# Mutating a minibinder against a Spiroplasma SGNH/GDSL hydrolase

The target was an SGNH/GDSL hydrolase family protein from Spiroplasma, possibly a single domain of it.

Target sequence: MKSLIKQHSDFYNDDLVFINIGTNDLMWIIDHNITDIDNAINKIINKLDEDLTELINKNIKKIVITNIADMGLIPNYKETINQQPMTNLVNKFNLKLTEEIKKANKNFEKTNIKEYDVFSKFNKLFEQFKNRGSQYQDSNASKIDINTLRTCLKSFRE

Starting binder: MTDKEKLQYFLEYFIDFISSPPDENGESPLEYFVRTGEVDMPDLSDEEQEFLEEFRDFLLEYYKEN

Here is the predicted structure of the unmutated complex.
């Protein structure tokens, strides 16, 4: 897997670096029925720590890290036996991510690392559409190719 | 397609969008979005547009603080 740092190797020192990691790793965990969840999450978090250290060594001062939205709600898992396992895994990962960001901010005082709570923001968006659906008239919905969407999910970890 | 299904596809697009690598000029879709406020997504609902506007506002405020 390519790291986010390779994607952003041309950063200016004053740039805002944006990081989203773990999406493909969590899908792999669920799809392959990995049982040692804590170890699998720790491997992802350790990779994040390596990436943060490298960015900080390059004098990057501004970093935003997103957490992961509830992937139990995406087509791959929604209304399958893996929906609740995926939601549980995402919640557990997001808790560990928040802990790691707090540790990193203590360890790297020159760098301001901030978390953006995509999980909560997307749940809000989901509930807004669900509440609208109680009075629903779907005359403007766009068609989306489900096969295309599943392909996109496989590429998100970079 | 239900509104619920549309939202799930928006999530996948958003994740792909924020993870996309820089183009040949060195600017990623995310960097372009932060700079201009524009995304290449068709048929955004008002709620989806608000989600993106809140995200951009968060990034801009964070950038200004430093």
């Amino acid at each position: 897997m390519k790291s986010l740092i390779k994607q952003h190797s041309d950063f200016y020192n004053d740039d805002l670096v944006f990081i989203n990691i773990g999406t493909n790793d969590l899908m792999w965990i669920i799809d392959h029925n990995i049982t040692d969840i804590d170890n699998a999450i720790n491997k992802i978090i350790n990779k994040l720590d390596e990436d943060l250290t490298e960015l900080i060594n390059k004098n990057i001062k501004k970093i935003v890290i997103t957490n992961i939205a509830d992937m139990g709600l995406i087509p791959n898992y929604k209304e399958t036996i893996n929906q609740q396992p995926m939601t549980n895994l995402v919640n557990k990962f997001n808790l560990k991510l928040t802990e790691e960001i707090k540790k990193a901010n203590k360890n790297f005082e020159k760098t301001n690392i901030k978390e953006y709570d995509v999980f909560s923001k997307f749940n809000k968006l989901f509930e807004q559409f669900k509440n609208r659906g109680s009075q629903y008239q779907d005359s403007n919905a766009s068609k989306i190719d489900i096969n295309t969407l599943r392909t996109c999910l496989k590429s998100f970890r970079e | 397609m239900t509104d619920k299904e549309k939202l799930q596809y928006f999530l996948e697009y958003f994740i792909d969008f924020i993870s996309s690598p820089p183009d040949e000029n060195g600017e990623s879709p995310l960097e372009y979005f932060v700079r201009t406020g524009e995304v290449d997504m068709p048929d955004l609902s008002d709620e989806e547009q608000e989600f993106l506007e809140e995200f951009r506002d968060f990034l801009l405020e964070y950038y200004k603080e430093n």

Every structure and outcome here came from computation, and none was measured in an experiment.

## Round 1: Phe14 to Tyr and Asn66 to Gln

With binder Phe14 changed to Tyr and Asn66 to Gln, the modelled interface improved. In the first helix, Tyr14 kept the old ring's contact with target Val118, while the terminal Gln66 let go of target Lys62. The binder shifted, and its Glu65 gained a salt bridge to target Lys114. Neither mutation could be credited alone, and both entered the running best.

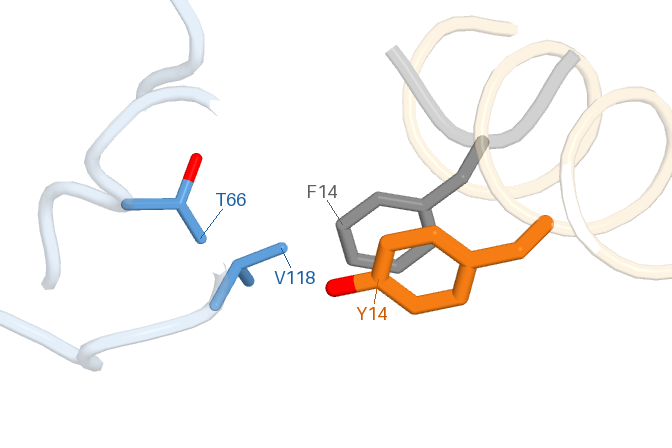
Phe14 to Tyr near target Thr66 and Val118, with the old side chain gray, the new one orange and target residues blue. The close-ups each come from a single predicted structure, whose polar contacts are dashed; the text counts only contacts that most of the models share.

## Round 2: Glu31 to Leu and Phe55 to Tyr

Changing Glu31 to Leu and Phe55 to Tyr left predicted affinity about level. Position 31, in the second helix, moved from target Cys152 and Leu153 to Phe18. In the third helix, Tyr55 traded target Phe18 for Thr66 and kept its backbone hydrogen bond to target Tyr116. These exchanges may have balanced out, and neither mutation was kept.

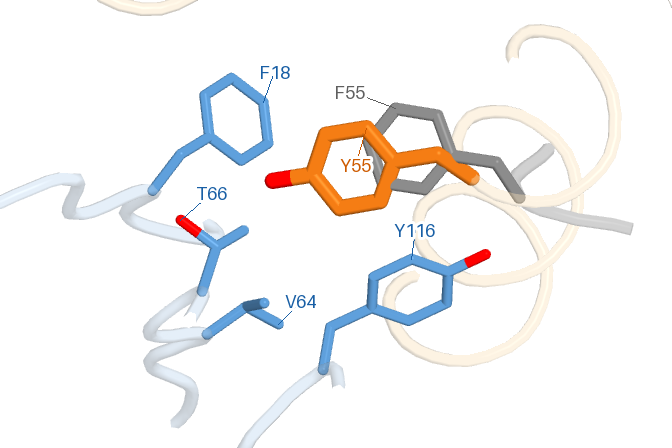
Phe55 to Tyr among target Phe18, Val64, Thr66 and Tyr116.

## Round 3: Leu30 to Tyr

Leu30 to Tyr made the modelled interface deteriorate sharply. The leucine, in the second helix, had rested against target Phe18 and Leu153, whereas tyrosine lay against target Lys154 and Phe156 in a shifted pose. The larger, polar-tipped ring probably fitted that hydrophobic spot poorly, and Leu30 stayed.

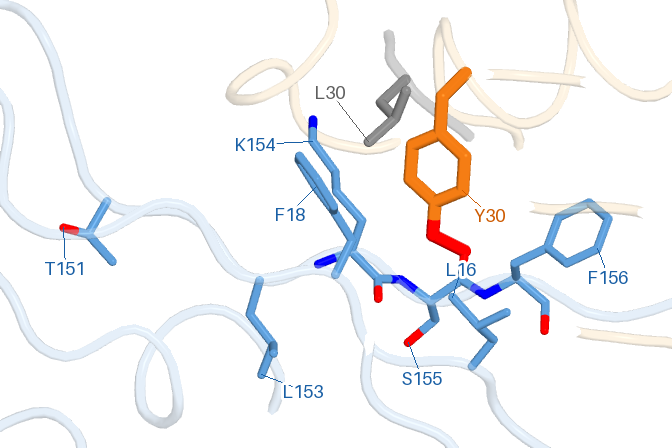
Leu30 to Tyr with target Phe18, Leu153, Lys154 and Phe156.

## Round 4: Asp3 to Phe and Ile18 to Tyr

Predicted affinity fell when Asp3 became Phe and Ile18 became Tyr. Position 3 exchanged a hydrogen bond to target Ser134 for contacts with target Phe129 and Tyr136. Tyr18 touched target Phe18 and Asn20, as isoleucine had. However, binder Leu7 and Glu48 both lost target Leu125, suggesting that the added bulk unsettled the helices. The pair was dropped.

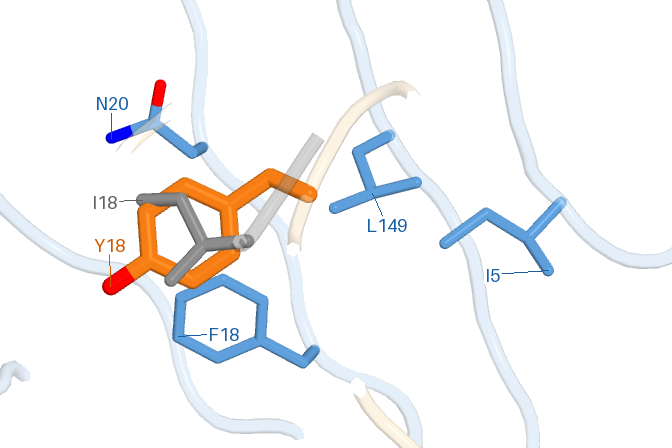
Ile18 to Tyr near target Phe18, Asn20 and Leu149.

## Round 5: Lys4 to Phe and Tyr14 to Leu

Lys4 to Phe with Tyr14 to Leu brought a steep fall in predicted affinity. Lys4 had only grazed target Lys78, and Tyr14 had leaned on target Val118. The variant could not be placed reliably on the target, so no new contacts could explain the result or divide the blame. Both mutations were discarded.

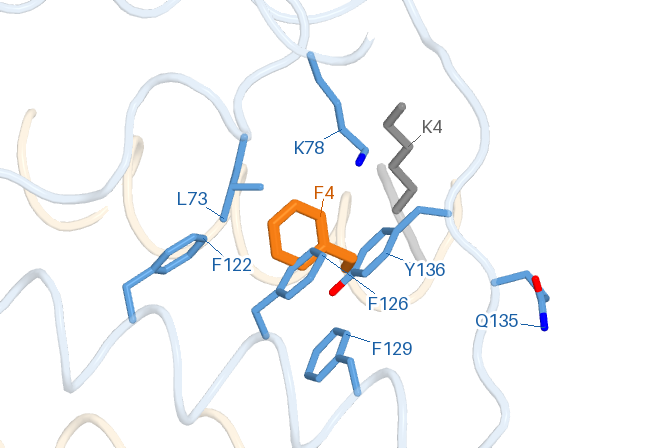
Lys4 to Phe near target Lys78, Phe126 and Phe129, with the variant laid onto the earlier design's pose.

## Round 6: Tyr14 to Lys

On its own, Tyr14 to Lys caused the modelled interface to deteriorate. Lysine made no lasting contact where the ring had met target Val118, and binder Leu7 slipped off target Phe122. A flexible, charged chain was probably a poor substitute for a broad ring against valine. The running best retained Tyr14.

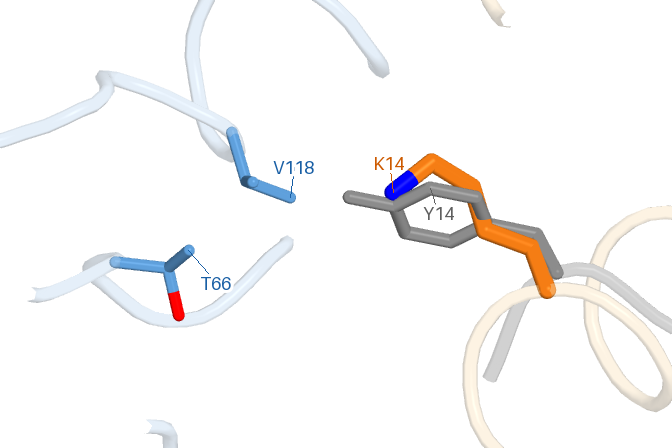
Tyr14 to Lys beside target Thr66 and Val118.

## Round 7: Lys4 to Ala and Phe55 to Ala

Trimming both Lys4 and Phe55 to Ala lowered predicted affinity. As the binder moved, Ala4 settled against target Ile74, Pro75 and Lys78. Ala55 kept its backbone hydrogen bond and contact with target Tyr116 but no longer reached target Phe18. A methyl group may have been too little at position 55, though this pair could not show that. Neither was adopted.

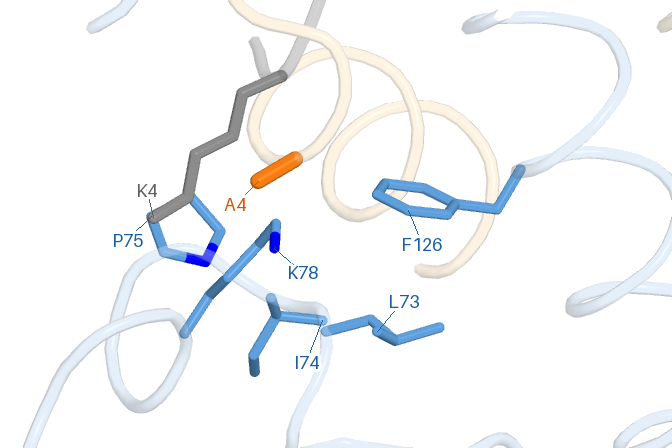
Lys4 to Ala by target Ile74, Pro75 and Lys78, with the old binder laid onto the new pose.

## Round 8: Leu11 to Phe and Glu47 to Lys

The modelled interface held roughly steady under Leu11 to Phe and Glu47 to Lys. In the first helix, Phe11 kept target Phe122 and added Met71 and Ile74. In the third, the charge reversal broke the salt bridge to target Arg132. Extra hydrophobic contact may have offset that loss. The running best was unchanged.

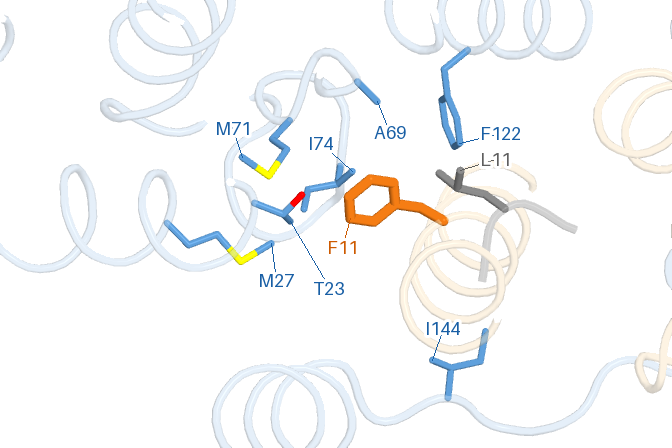
Leu11 to Phe among target Met71, Ile74 and Phe122.

## Round 9: Phe51 to Gln

Predicted affinity fell with Phe51 to Gln. From the third helix, the ring had covered target Lys121 and Leu125, but glutamine reached only Lys121. A polar amide probably could not replace the nonpolar cover over that leucine, and Phe51 remained.

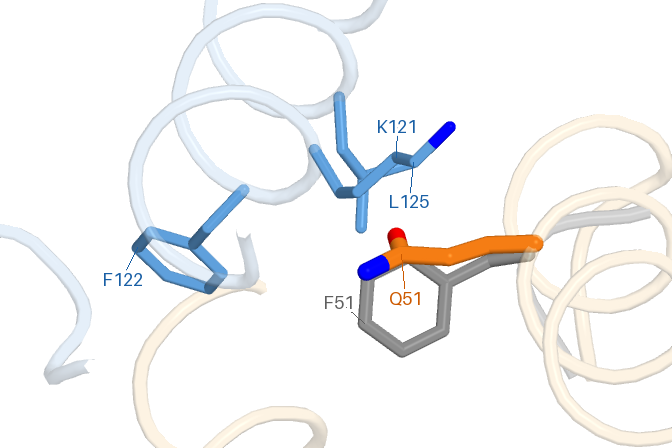
Phe51 to Gln facing target Lys121, Phe122 and Leu125.

## Round 10: Phe10 to Leu and Pro22 to Asn

After Phe10 to Leu and Pro22 to Asn, the modelled interface deteriorated. Leu10 still met target Leu125. In the loop after the first helix, Pro22 had touched target His8, while asparagine only brushed target Lys6 and Gln7. These small contact changes did not clearly explain the decline, and the pair was set aside.

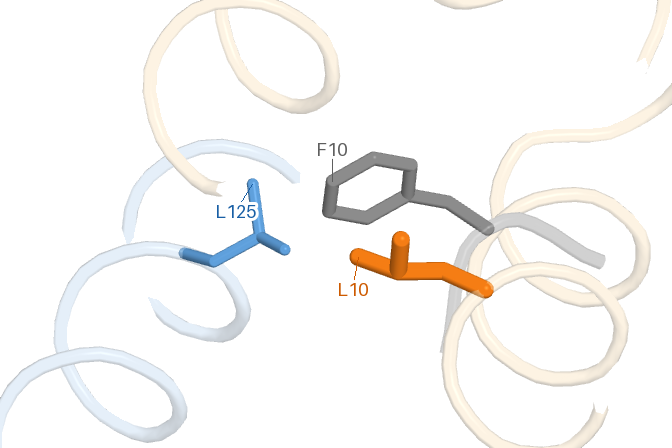
Phe10 to Leu next to target Leu125.

## Round 11: Ile18 to Gln and Ser19 to Trp

Ile18 to Gln together with Ser19 to Trp lowered predicted affinity. Gln18 kept target Phe18 and formed hydrogen bonds to target Asn20 and, through backbone, Lys154. Serine had touched only target Leu149, and Trp19 added Asn20, Thr23 and Thr151. The richer contacts at this end of the first helix left the fall unexplained. Neither mutation was carried forward.

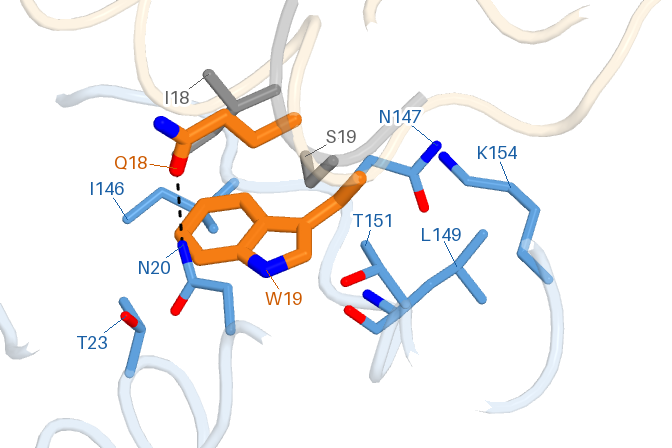
Ser19 to Trp and Ile18 to Gln near target Asn20, Thr23, Leu149 and Lys154.

## Round 12: Glu12 to Leu

With Glu12 to Leu, predicted affinity rose. The glutamate, midway along the first helix, had lain against target Lys143 and Ile144. In the shifted pose, leucine nestled against target Ile74, Pro75 and Leu149, while binder Tyr9 took up Ile144. An uncharged side chain probably suited this hydrophobic cluster, and Leu12 joined the running best.

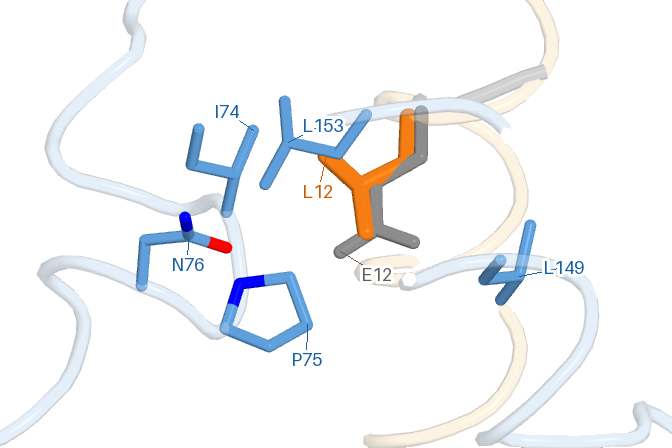
Glu12 to Leu among target Ile74, Pro75 and Leu149, with the old binder laid onto the new pose.

## Round 13: Phe55 to Leu and Tyr63 to Lys

The modelled interface improved with Phe55 to Leu and Tyr63 to Lys. Leu55 stayed against target Tyr116 but gave up Phe18 and Thr66, and Lys63 lost target Leu16. Both kept their backbone hydrogen bonds, to target Tyr116 and Lys62 respectively. The gain may have come from the binder resettling, since its Phe51 reached target Val118 and its Ser19 hydrogen-bonded to target Asn20. Both mutations entered the running best, their separate effects unknown.

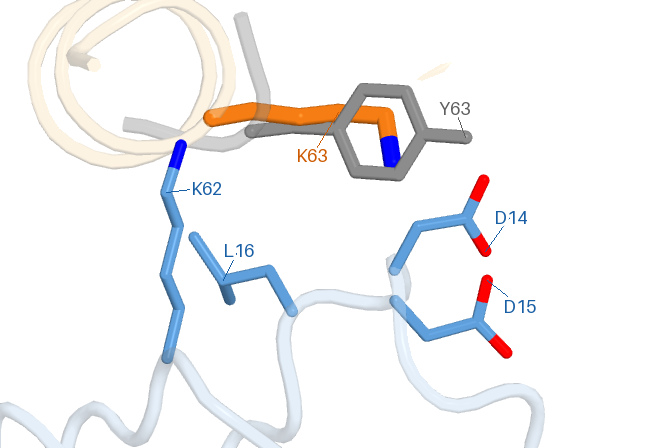
Tyr63 to Lys near target Asp14, Asp15, Leu16 and Lys62.

## Round 14: Leu11 to His and Ile18 to Ser

Replacing Leu11 with His and Ile18 with Ser made predicted affinity fall. His11 kept target Ile74 and Phe122 and swapped Leu73 for Ala69. Ser18 hydrogen-bonded to target Asn20 but left target Phe18, and binder Phe51 lost target Val118 and Leu125. Polar groups at two largely hydrophobic sites plausibly loosened the fit. Both were rejected.

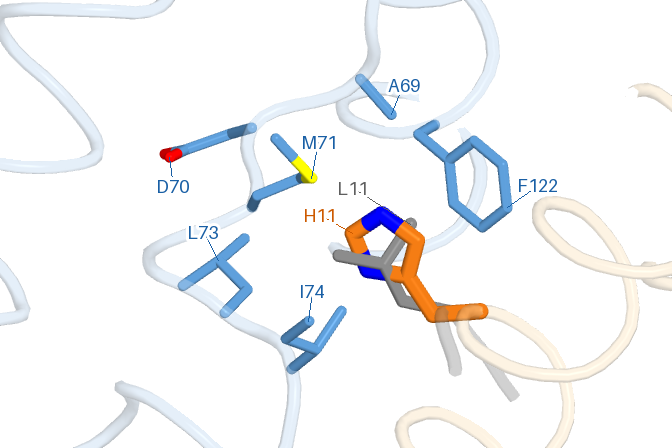
Leu11 to His among target Ala69, Leu73, Ile74 and Phe122.

## Round 15: Gln8 to Glu and Ile18 to Phe

Gln8 to Glu with Ile18 to Phe caused a large deterioration in the modelled interface. Glu8, in the first helix, traded target Pro75 for Phe126 and stayed beside target Lys78 without forming a salt bridge. The new ring at position 18 left target Phe18 for Thr66, and binder Ser19 lost its hydrogen bond to target Asn20. Either a charge near a hydrophobic surface or a poorly fitting ring could have been responsible, and neither was kept.

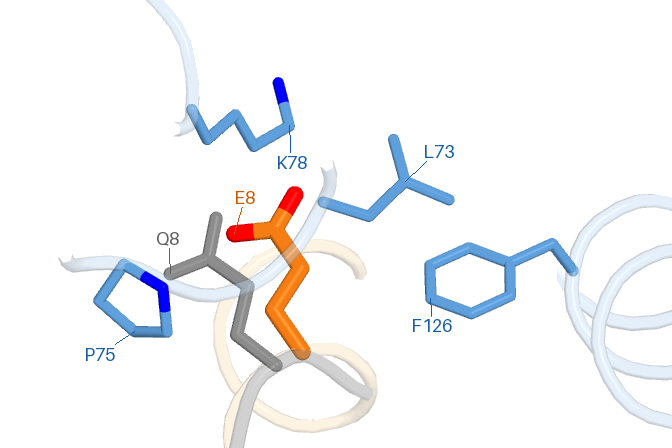
Gln8 to Glu near target Pro75, Lys78 and Phe126.

## Round 16: Asp3 to Asn and Pro22 to Ala

Asp3 to Asn and Pro22 to Ala made little difference to predicted affinity. Asp3 had rested on target Phe129, while Asn3 merely skimmed it and target Arg132 and Gly133. Ala22 lost the proline's contact with target Gln7. Both contacts appeared peripheral, and the running best stood.

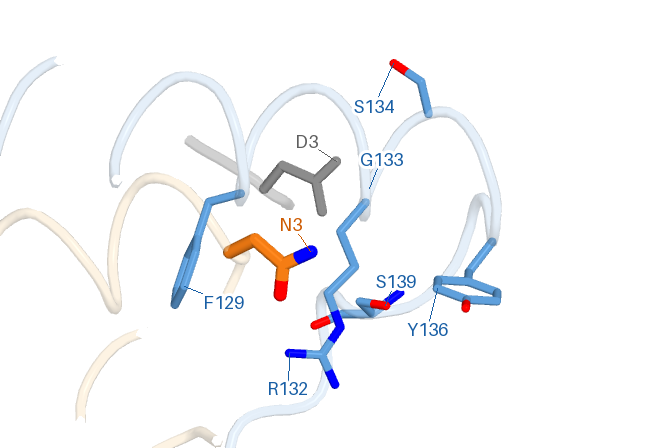
Asp3 to Asn near target Phe129, Arg132 and Gly133.

## The overall best design

The best design came from round 13 and carried Glu12 to Leu, Phe14 to Tyr, Phe55 to Leu, Tyr63 to Lys and Asn66 to Gln. Its predicted affinity was far above the starting binder's, and its interface was modelled with confidence.

Final binder: MTDKEKLQYFLLYYIDFISSPPDENGESPLEYFVRTGEVDMPDLSDEEQEFLEELRDFLLEYKKEQ

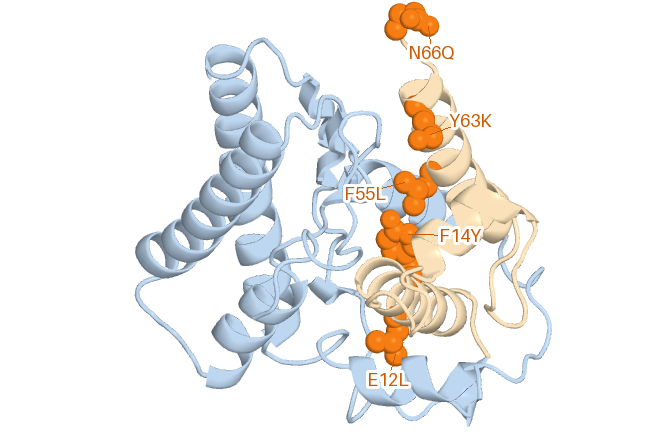
The final complex, with the target pale blue, the binder pale orange and side chains that differ from the start as orange spheres.

## What this target wants from a binder

The predictions favored hydrophobic side chains of the right size. Single mutations gave the clearest evidence: leucine at binder position 12 by target Pro75 and Leu149, tyrosine over lysine at 14 against target Val118, leucine over tyrosine at 30 against target Phe18, and phenylalanine over glutamine at 51 across target Leu125.

Paired mutations pointed less firmly to a nonpolar residue at binder position 11, leucine at 55 and isoleucine at 18, where every variant with a ring or polar replacement fared worse. Binder Leu7, Phe58, Leu59 and Tyr62 were never varied, but also carried the final interface, Leu7 on the target helix bearing Phe122 and the others around target Val64. Salt bridges from binder Glu47 to target Arg132 and binder Glu65 to target Lys114 lay at the edges.

The predictions argued against polar or charged groups on the hydrophobic patches, and against adding bulk simply to touch more of the target.